A helical minibinder against a DUF86 domain-containing protein

The starting design was a 64-residue minibinder that laid two helices against a DUF86 domain-containing protein from Chloroflexota, covering a helical patch and the loop beside it. All structures and outcomes here reflect a computational prediction of the interface, and none was measured at the bench.

Target sequence: MIKSATIIKLLESLREYIEFLRPAQSLTLAKLTADPLRYGGVLHYLQLAIQHMTDIGAHLLAGTGRAVPDDYRQIILAMGRNRIIPYEFAERIAPMAGFRNILVHEYLTVDPAIVYDNLQHGLADFELFIEYVYDFLEREYGETV

Starting design: SIDEEIARLKAKFAEIWAEGQETTAKLRATGSKKEKVEYKKRKFELKVQLPDLIEQIFDLEAQQ

Computed backbone of the complex, before any changes:
Amino acid sequence: MIKSATIIKLLESLREYIEFLRPAQSLTLAKLTADPLRYGGVLHYLQLAIQHMTDIGAHLLAGTGRAVPDDYRQIILAMGRNRIIPYEFAERIAPMAGFRNILVHEYLTVDPAIVYDNLQHGLADFELFIEYVYDFLEREYGETV
Amino acid sequence: SIDEEIARLKAKFAEIWAEGQETTAKLRATGSKKEKVEYKKRKFELKVQLPDLIEQIFDLEAQQ
């Protein structure tokens, strides 16, 4: 059984990570990489944001009696198949699983251009994800946020 | 003081980051399988220290 309070707490944390990342969007790639601490922060909070999306998905899938895949990409796609998020949106964001794996294994060697691209374009997808999950909670459980 | 603690944490971050960059360069340059294993291990040891430092620094800066 899903506890909506747990999901809402995870969504609030995801929102906080987005707000940490947002000021960094105003930097050029060169300025971002010239400041190792800020760059490291971007790496860290992008990884956490993607982790929180998949954690939310796993909790929602488990609470609806669905099998929870072990693979991040499959968790994202399963959210789409179960209409937690739109299927086309799930397909668009599923590559974030690959990016998250790069961050886990290649943290110090990842191409900064790839990180920058995810920073510039990924925050909008995190925001949409949050909205879709709130809509799902209202639709399926009568939760008001 | 909080400023002194932030400065010490930033210095530690800079040291770890710099060694991480040096280790990465050595890993890319070597053809030795033994050295690749050693540099990958060192890179991992350095990487796992960074998240806590990042969070501590930003949490303390938020108190400013």

On the binder's first helix, Lys10 and Phe13 rested on target Leu37, with Phe13 also reaching target Pro36. Binder Trp17 spanned the target's Pro36, Tyr39 and Leu108, and binder Thr24 met Thr109 in the target loop. On the second helix, Lys43 formed a salt bridge with target Glu106, while Lys47 and Leu50 lay against target Tyr107. Farther along, binder Ile54 and Glu55 met target His44, and binder Ile57 and Phe58 closed around target Leu37.

The first variant combined R28T and E55T, and its predicted affinity came out behind that of the starting design. Binder Arg28 had only grazed target Thr109, and threonine there made no lasting contact. Binder Thr55 kept the hydrogen bond to target His44 but lost the packing that the longer glutamate had supplied. Shorter reach may have been the trouble, though the cost cannot be assigned to either mutation.

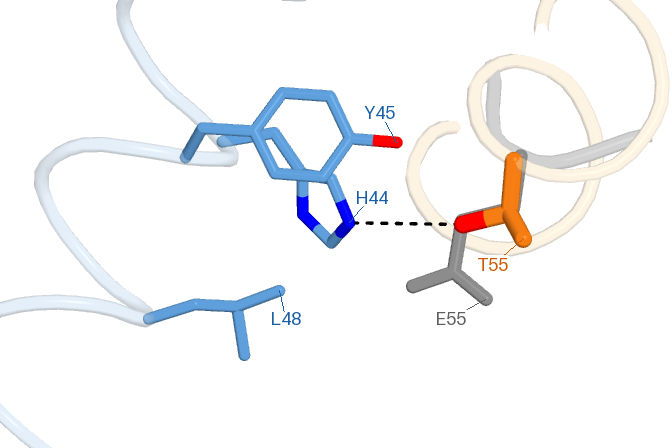
E55T is shown beside target His44, Tyr45 and Leu48, with the old side chain gray, the new one orange and the target's residues blue. Each close-up shows one of several predicted models, with close polar atoms joined by dashes; only those that persist from model to model count as bonds in the text.

The modelled effect of F58M on binding, again judged against the starting design, was a reduction. The phenylalanine had touched target Phe20 and Leu37, whereas methionine reached only Phe20, and binder Glu55 stopped packing against target His44. A flexible chain may settle less well than a rigid ring on this hydrophobic patch.

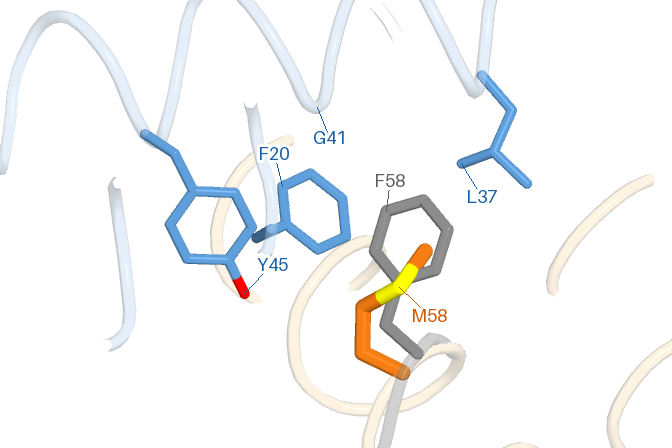
F58M is shown with target Phe20, Leu37, Gly41 and Tyr45.

According to the prediction, the P51N variant bound the target better than the starting design. Proline had scarcely reached target His44, but asparagine packed against and hydrogen-bonded to both His44 and Tyr107. Nearby, binder Lys47 moved its hydrogen bond from the target's Val104 backbone to Gln47, and binder Leu50 left target Tyr107. A small polar side chain probably suits these polar rings, and removing a proline may also have eased the helix. This became the best design so far.

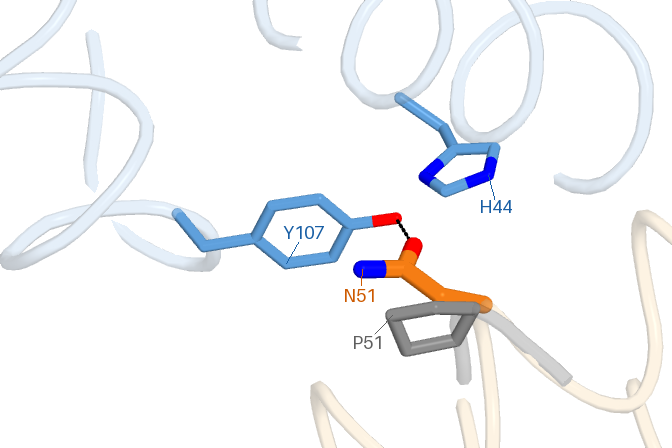
P51N is shown with target His44 and Tyr107.

With W17R added, the binder was predicted to underperform the P51N design. Arginine held on to target Pro36 but lost Tyr39 and Leu108. Binder Lys43 gained a hydrogen bond to the backbone of target His105, while binder Thr24, Lys43 and Asn51 each lost an interaction with the target loop. Arginine is long, but presumably could not replace the indole's broad nonpolar face.

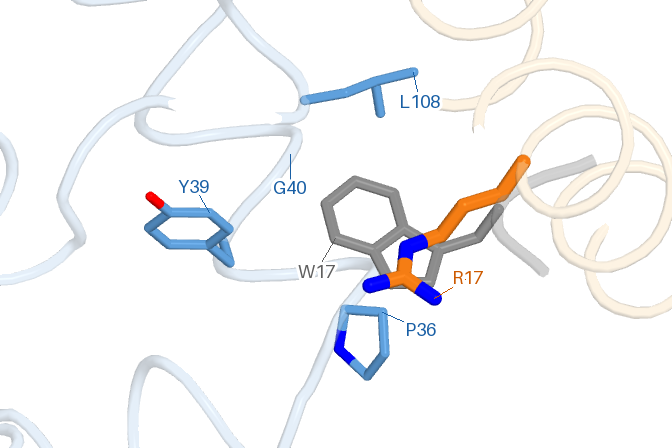
W17R is shown with target Pro36, Tyr39, Gly40 and Leu108.

The computed affinity of the W17V variant came out far behind the best design so far. Valine made no stable contact with the target, and the packing of binder Thr24 on target Thr109 and binder Asn51 on target Tyr107 disappeared too. Hydrophobicity alone was apparently not enough without the reach to bridge the target's helix and loop.

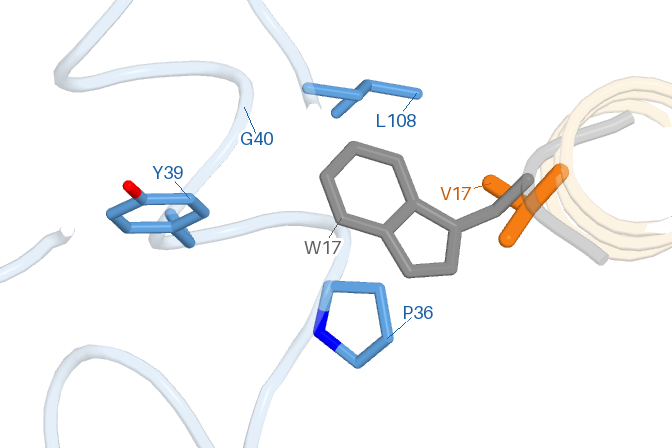
W17V is shown with target Pro36, Tyr39, Gly40 and Leu108.

The joint effect of E55D and I57A on predicted binding was roughly neutral. Binder Asp55 hydrogen-bonded to target Tyr45 as well as His44 but no longer packed on the histidine, and Ala57 only brushed target Leu37. Target Tyr107 lost its contacts with binder Asn51 and gained others with binder Lys43, Lys47 and Leu50. Gains and losses may have cancelled, and neither mutation was kept.

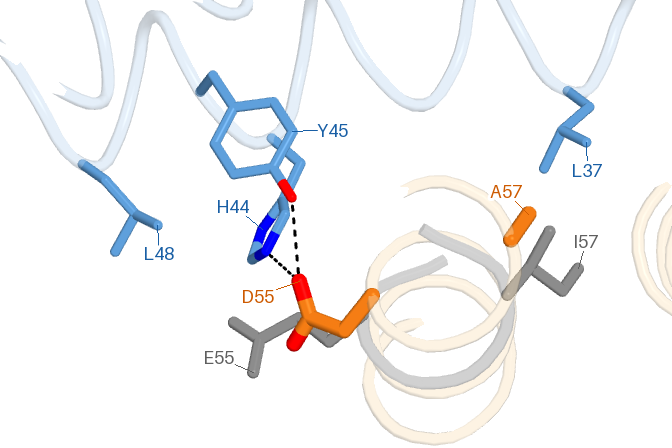
E55D and I57A are shown with target Leu37, His44, Tyr45 and Leu48.

In the prediction, the F58V variant bound about as well as the best design so far. In this background the phenylalanine touched target Phe20, Leu37 and Tyr45. Valine gave up Leu37, while binder Ile54 picked up target Tyr45, so the aromatic ring seemed dispensable. The design carrying only P51N remained the reference.

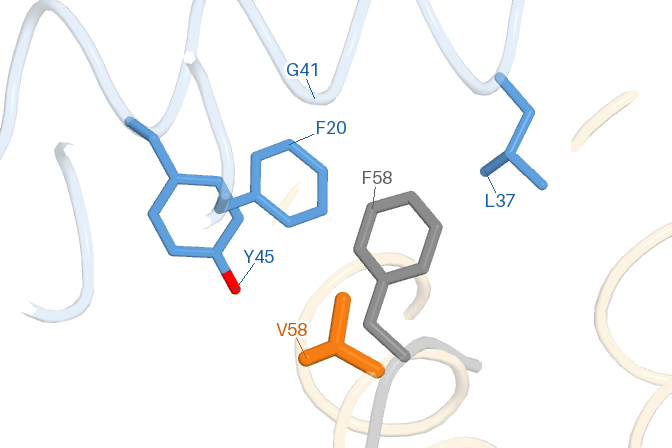
F58V is shown with target Phe20, Leu37, Gly41 and Tyr45.

With T24V and F58V in place together, the binder was predicted to outperform the best design so far. Binder Val24 sat on target Thr109 as threonine had, Val58 again met target Phe20 and Tyr45, and binder Asn51 lost its hydrogen bond to target His44. Since F58V alone had been neutral, the gain points to T24V, at least in this pairing. The contacts offer no clear reason, though a methyl may be easier to bury against the loop than a hydroxyl. Both mutations were carried forward.

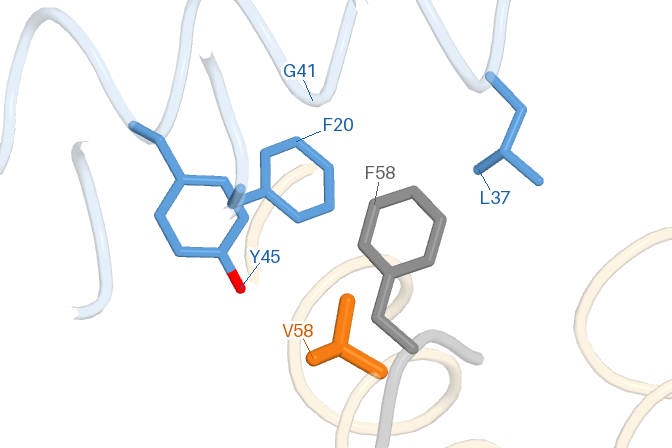
F58V, made here alongside T24V, is shown with target Phe20, Leu37, Gly41 and Tyr45.

Set against that new design, the N51D variant came out about even in modelled affinity. Aspartate kept the hydrogen bond to target Tyr107 and added one to His44, but packed only against the histidine. Binder Lys43 also bonded to the backbone of target His105. Either small hydrogen-bonding side chain seemed to serve, and asparagine stayed.

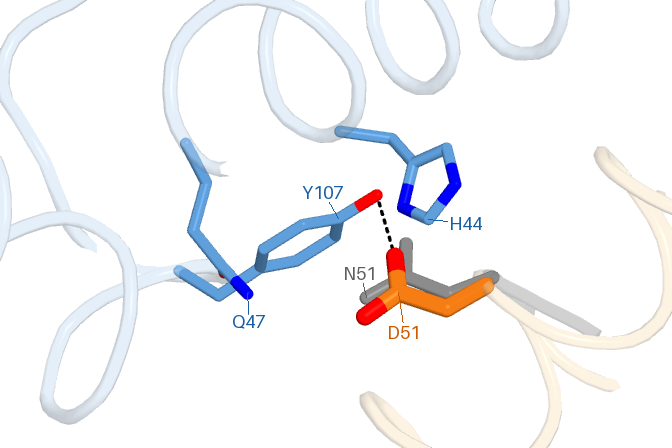
N51D is shown with target His44, Gln47 and Tyr107.

The predicted effect of K47L was a large reduction in binding relative to the best design so far. Lysine had lain across target Val104 and Tyr107, and leucine retained only Tyr107. New contacts from binder Val24, Lys43 and Asn51 did not compensate. The site probably needs a long chain that can reach Val104 and end in a polar tip.

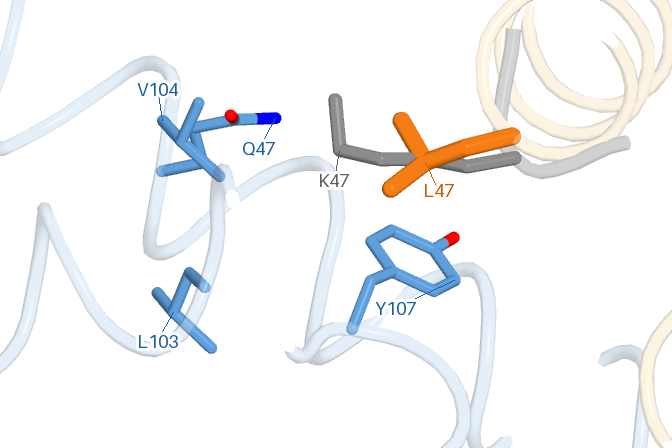
K47L is shown with target Gln47, Leu103, Val104 and Tyr107.

The variant carrying F13P and L46M was computed to bind far worse than the best design so far. Binder Pro13 still touched target Pro36 and Leu37, and position 46 merely traded a glancing contact with target Leu108 for one with Tyr107. Binder Trp17, Gln21 and Val24 even gained interactions, so the contacts do not explain the drop. Proline may have strained the first helix, but it was not tested alone.

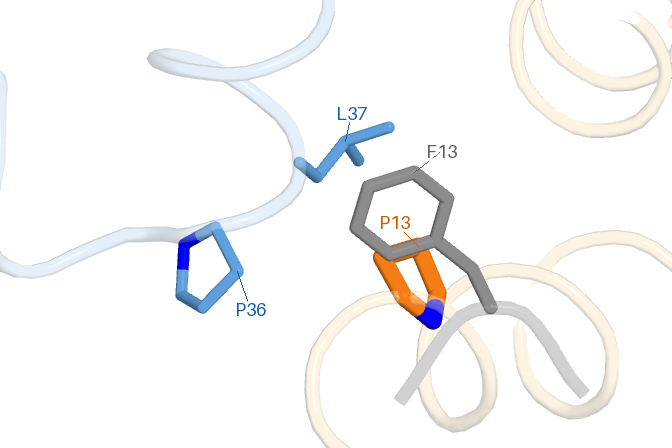
F13P is shown with target Pro36 and Leu37.

With W17S in place, the binder fell far short of the best design so far in predicted binding. Serine lost the tryptophan's hold on target Pro36, Tyr39 and Leu108, although binder Val24 now reached Leu108. As with valine at position 17, a short side chain presumably left the space between target helix and loop unfilled.

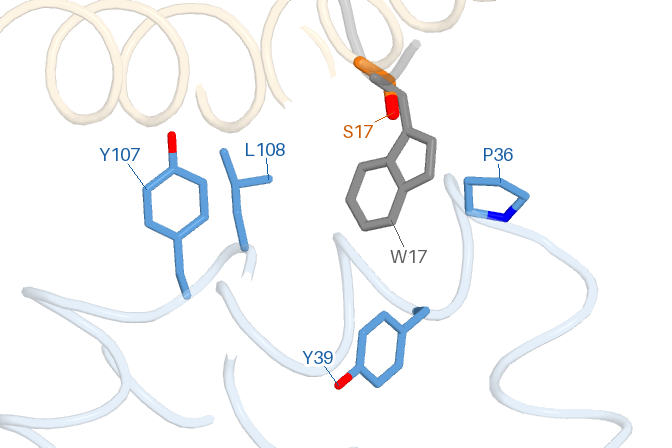
W17S is shown with target Pro36, Tyr39, Tyr107 and Leu108.

The expected affinity of the K43Y variant came out behind the best design so far. Tyrosine gave up the salt bridge to target Glu106, but packed against target Tyr107 and Leu108 and hydrogen-bonded to their backbone. The contacts alone leave the result unclear. Perhaps the bulky ring fitted the loop awkwardly, or its hydroxyl was costly to bury.

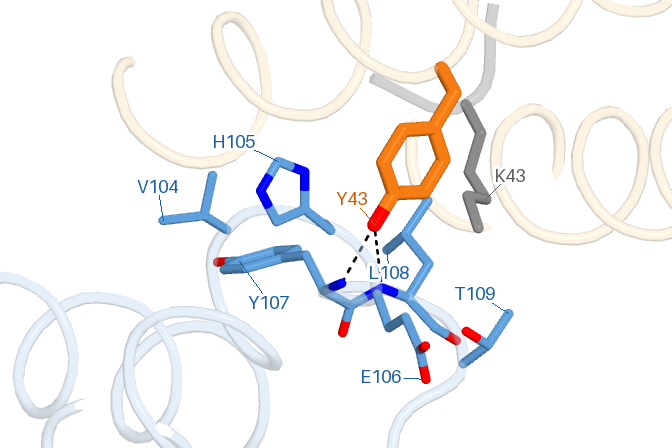
K43Y is shown with the target stretch from Val104 to Thr109.

The effect of F13L, judged against the same design, was a reduction in computed binding. Leucine kept target Leu37 but lost Pro36. Contacts shifted elsewhere too: binder Lys10 left target Leu37, binder Ile54 exchanged target His44 for Leu37, and binder Val58 left target Tyr45. Despite gains at binder Val24 and Asn51, the wider phenyl ring appeared to seat the binder better.

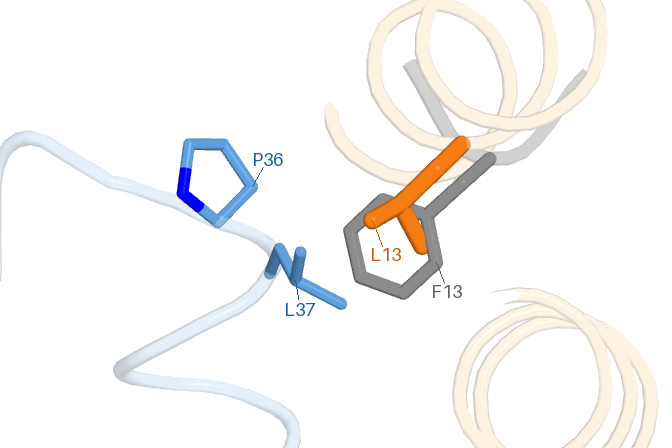
F13L is shown with target Pro36 and Leu37.

According to the prediction, the V58L variant bound worse than the best design so far. Leucine touched target Phe20 and Tyr45 just as valine had. At target His44, binder Asn51 regained a hydrogen bond while binder Glu55 lost its packing. That loss had also accompanied F58M, suggesting that shape at position 58 affects how the neighbouring helical turn sits.

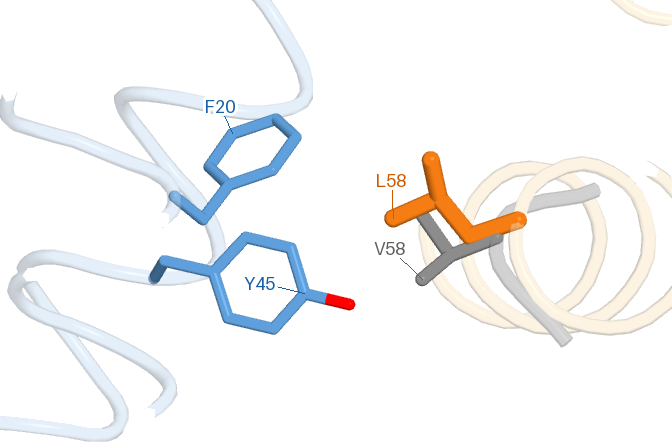
V58L is shown with target Phe20 and Tyr45.

With K43L in place, the binder outperformed the best design so far in modelled binding. Leucine stayed on target Leu108 and gave up the salt bridge to Glu106. Binder Val24 and Leu50 joined it around Leu108, and binder Arg28 hydrogen-bonded to the backbone of target Thr109. A compact hydrophobic cluster was probably worth more than the charge pair, and tyrosine had not recruited these neighbours. K43L was carried forward.

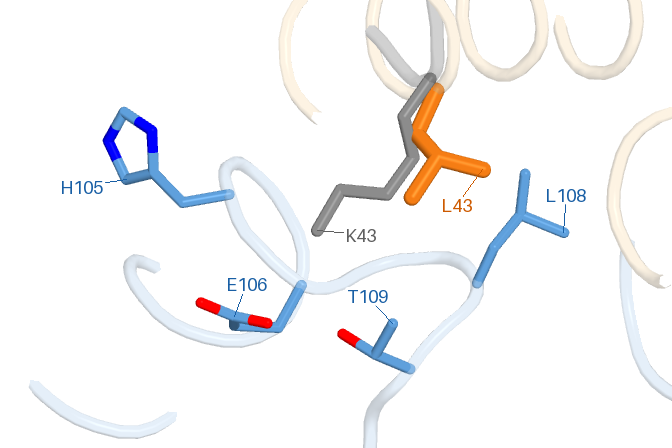
K43L is shown with target His105, Glu106, Leu108 and Thr109.

The predicted affinity of the variant with W17F and I54N came out far behind that of the K43L design. The binder could not be placed reliably, so its new contacts could not be read. Binder Trp17 had bridged helix and loop, while Ile54 had covered target Gly40, Gly41, His44 and Tyr45. Shrinking the ring or putting an amide on that shallow surface could each have hurt, and their shares cannot be separated.

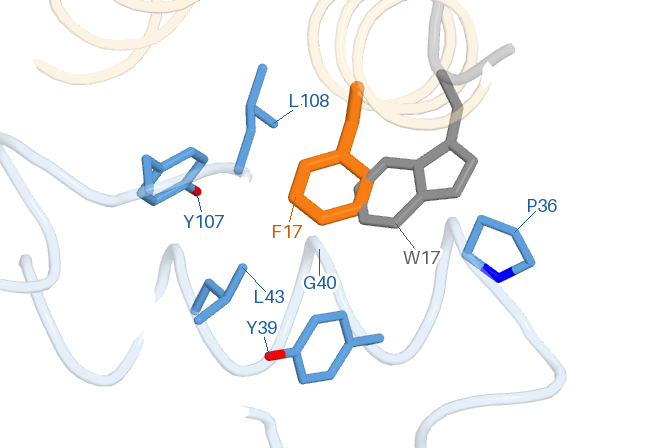
W17F is shown with target Pro36, Tyr39, Gly40, Leu43, Tyr107 and Leu108.

Together, W17M and K47N caused a large reduction in computed binding against the best design so far. Binder Met17 touched target Pro36, Tyr107 and Leu108 but missed Tyr39. Binder Asn47 stayed on target Tyr107 and bonded to the Val104 backbone, losing the packing on Val104 and the bond to target Gln47. Binder Arg28 and Asn51 let go of the loop, although binder Phe44 and Leu50 gained contacts. Both positions had been sensitive on their own, so either mutation could have contributed.

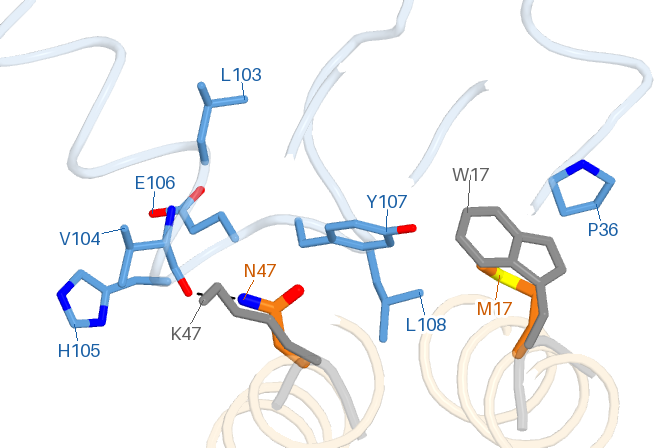
W17M and K47N are shown with target Pro36 and the stretch from Leu103 to Leu108.

The variant with I16V and V58F was predicted to bind much like the best design so far. Binder position 16 made no persistent target contact with either side chain. Restoring Phe58 added target Leu37 to Phe20 and Tyr45 without evident benefit, in keeping with the earlier tie between phenylalanine and valine. Neither mutation was kept.

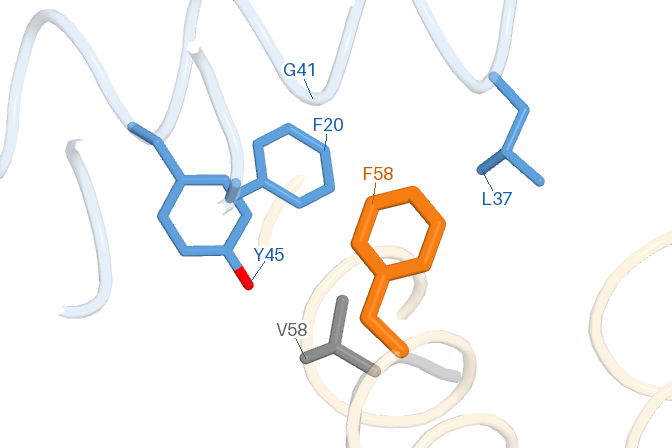
V58F is shown with target Phe20, Leu37, Gly41 and Tyr45.

The best design overall carried T24V, K43L, P51N and F58V. Its predicted binding was far better than that of the starting design, and its interface was modelled with confidence.

Final design: SIDEEIARLKAKFAEIWAEGQETVAKLRATGSKKEKVEYKKRLFELKVQLNDLIEQIVDLEAQQ

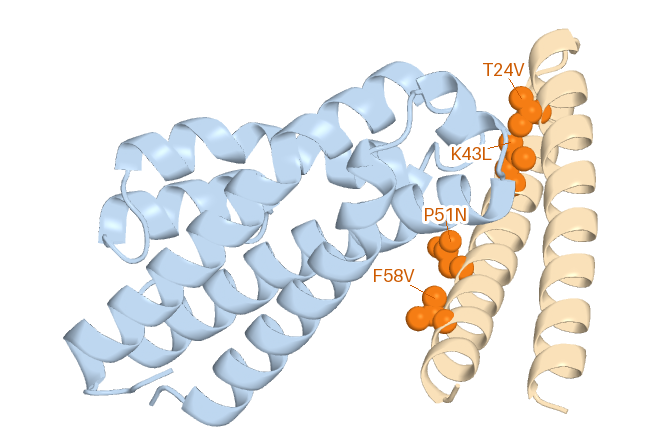
The final complex is shown with the target pale blue, the binder pale orange and the side chains that differ from the start as orange spheres.

For this target, the predictions favored a binder that held the helical patch and the loop together. On the first helix, that meant tryptophan at 17 across target Pro36, Tyr39 and Leu108, and phenylalanine at 13 over target Pro36 and Leu37. Around target Leu108 they favored aliphatic side chains, supplied by binder Val24, Leu43 and Leu50, even at the price of a salt bridge. The more polar region of target His44, Gln47 and Tyr107 suited a long lysine at binder position 47 and a small hydrogen-bonding residue, asparagine or aspartate, at 51. Binder Ile54 and Glu55 completed the contact around target His44, though neither was mutated alone, and valine or phenylalanine at 58 served against target Phe20 and Tyr45.

The predictions disfavored replacing binder Trp17, putting leucine at 13 or 47, tyrosine at 43, or methionine or leucine at 58. Less directly, they also argued against proline within the helices and a polar residue at 54. Additional contacts did not reliably improve predicted binding, which seemed to depend more on matching each side chain's shape and polarity to the surface beneath it.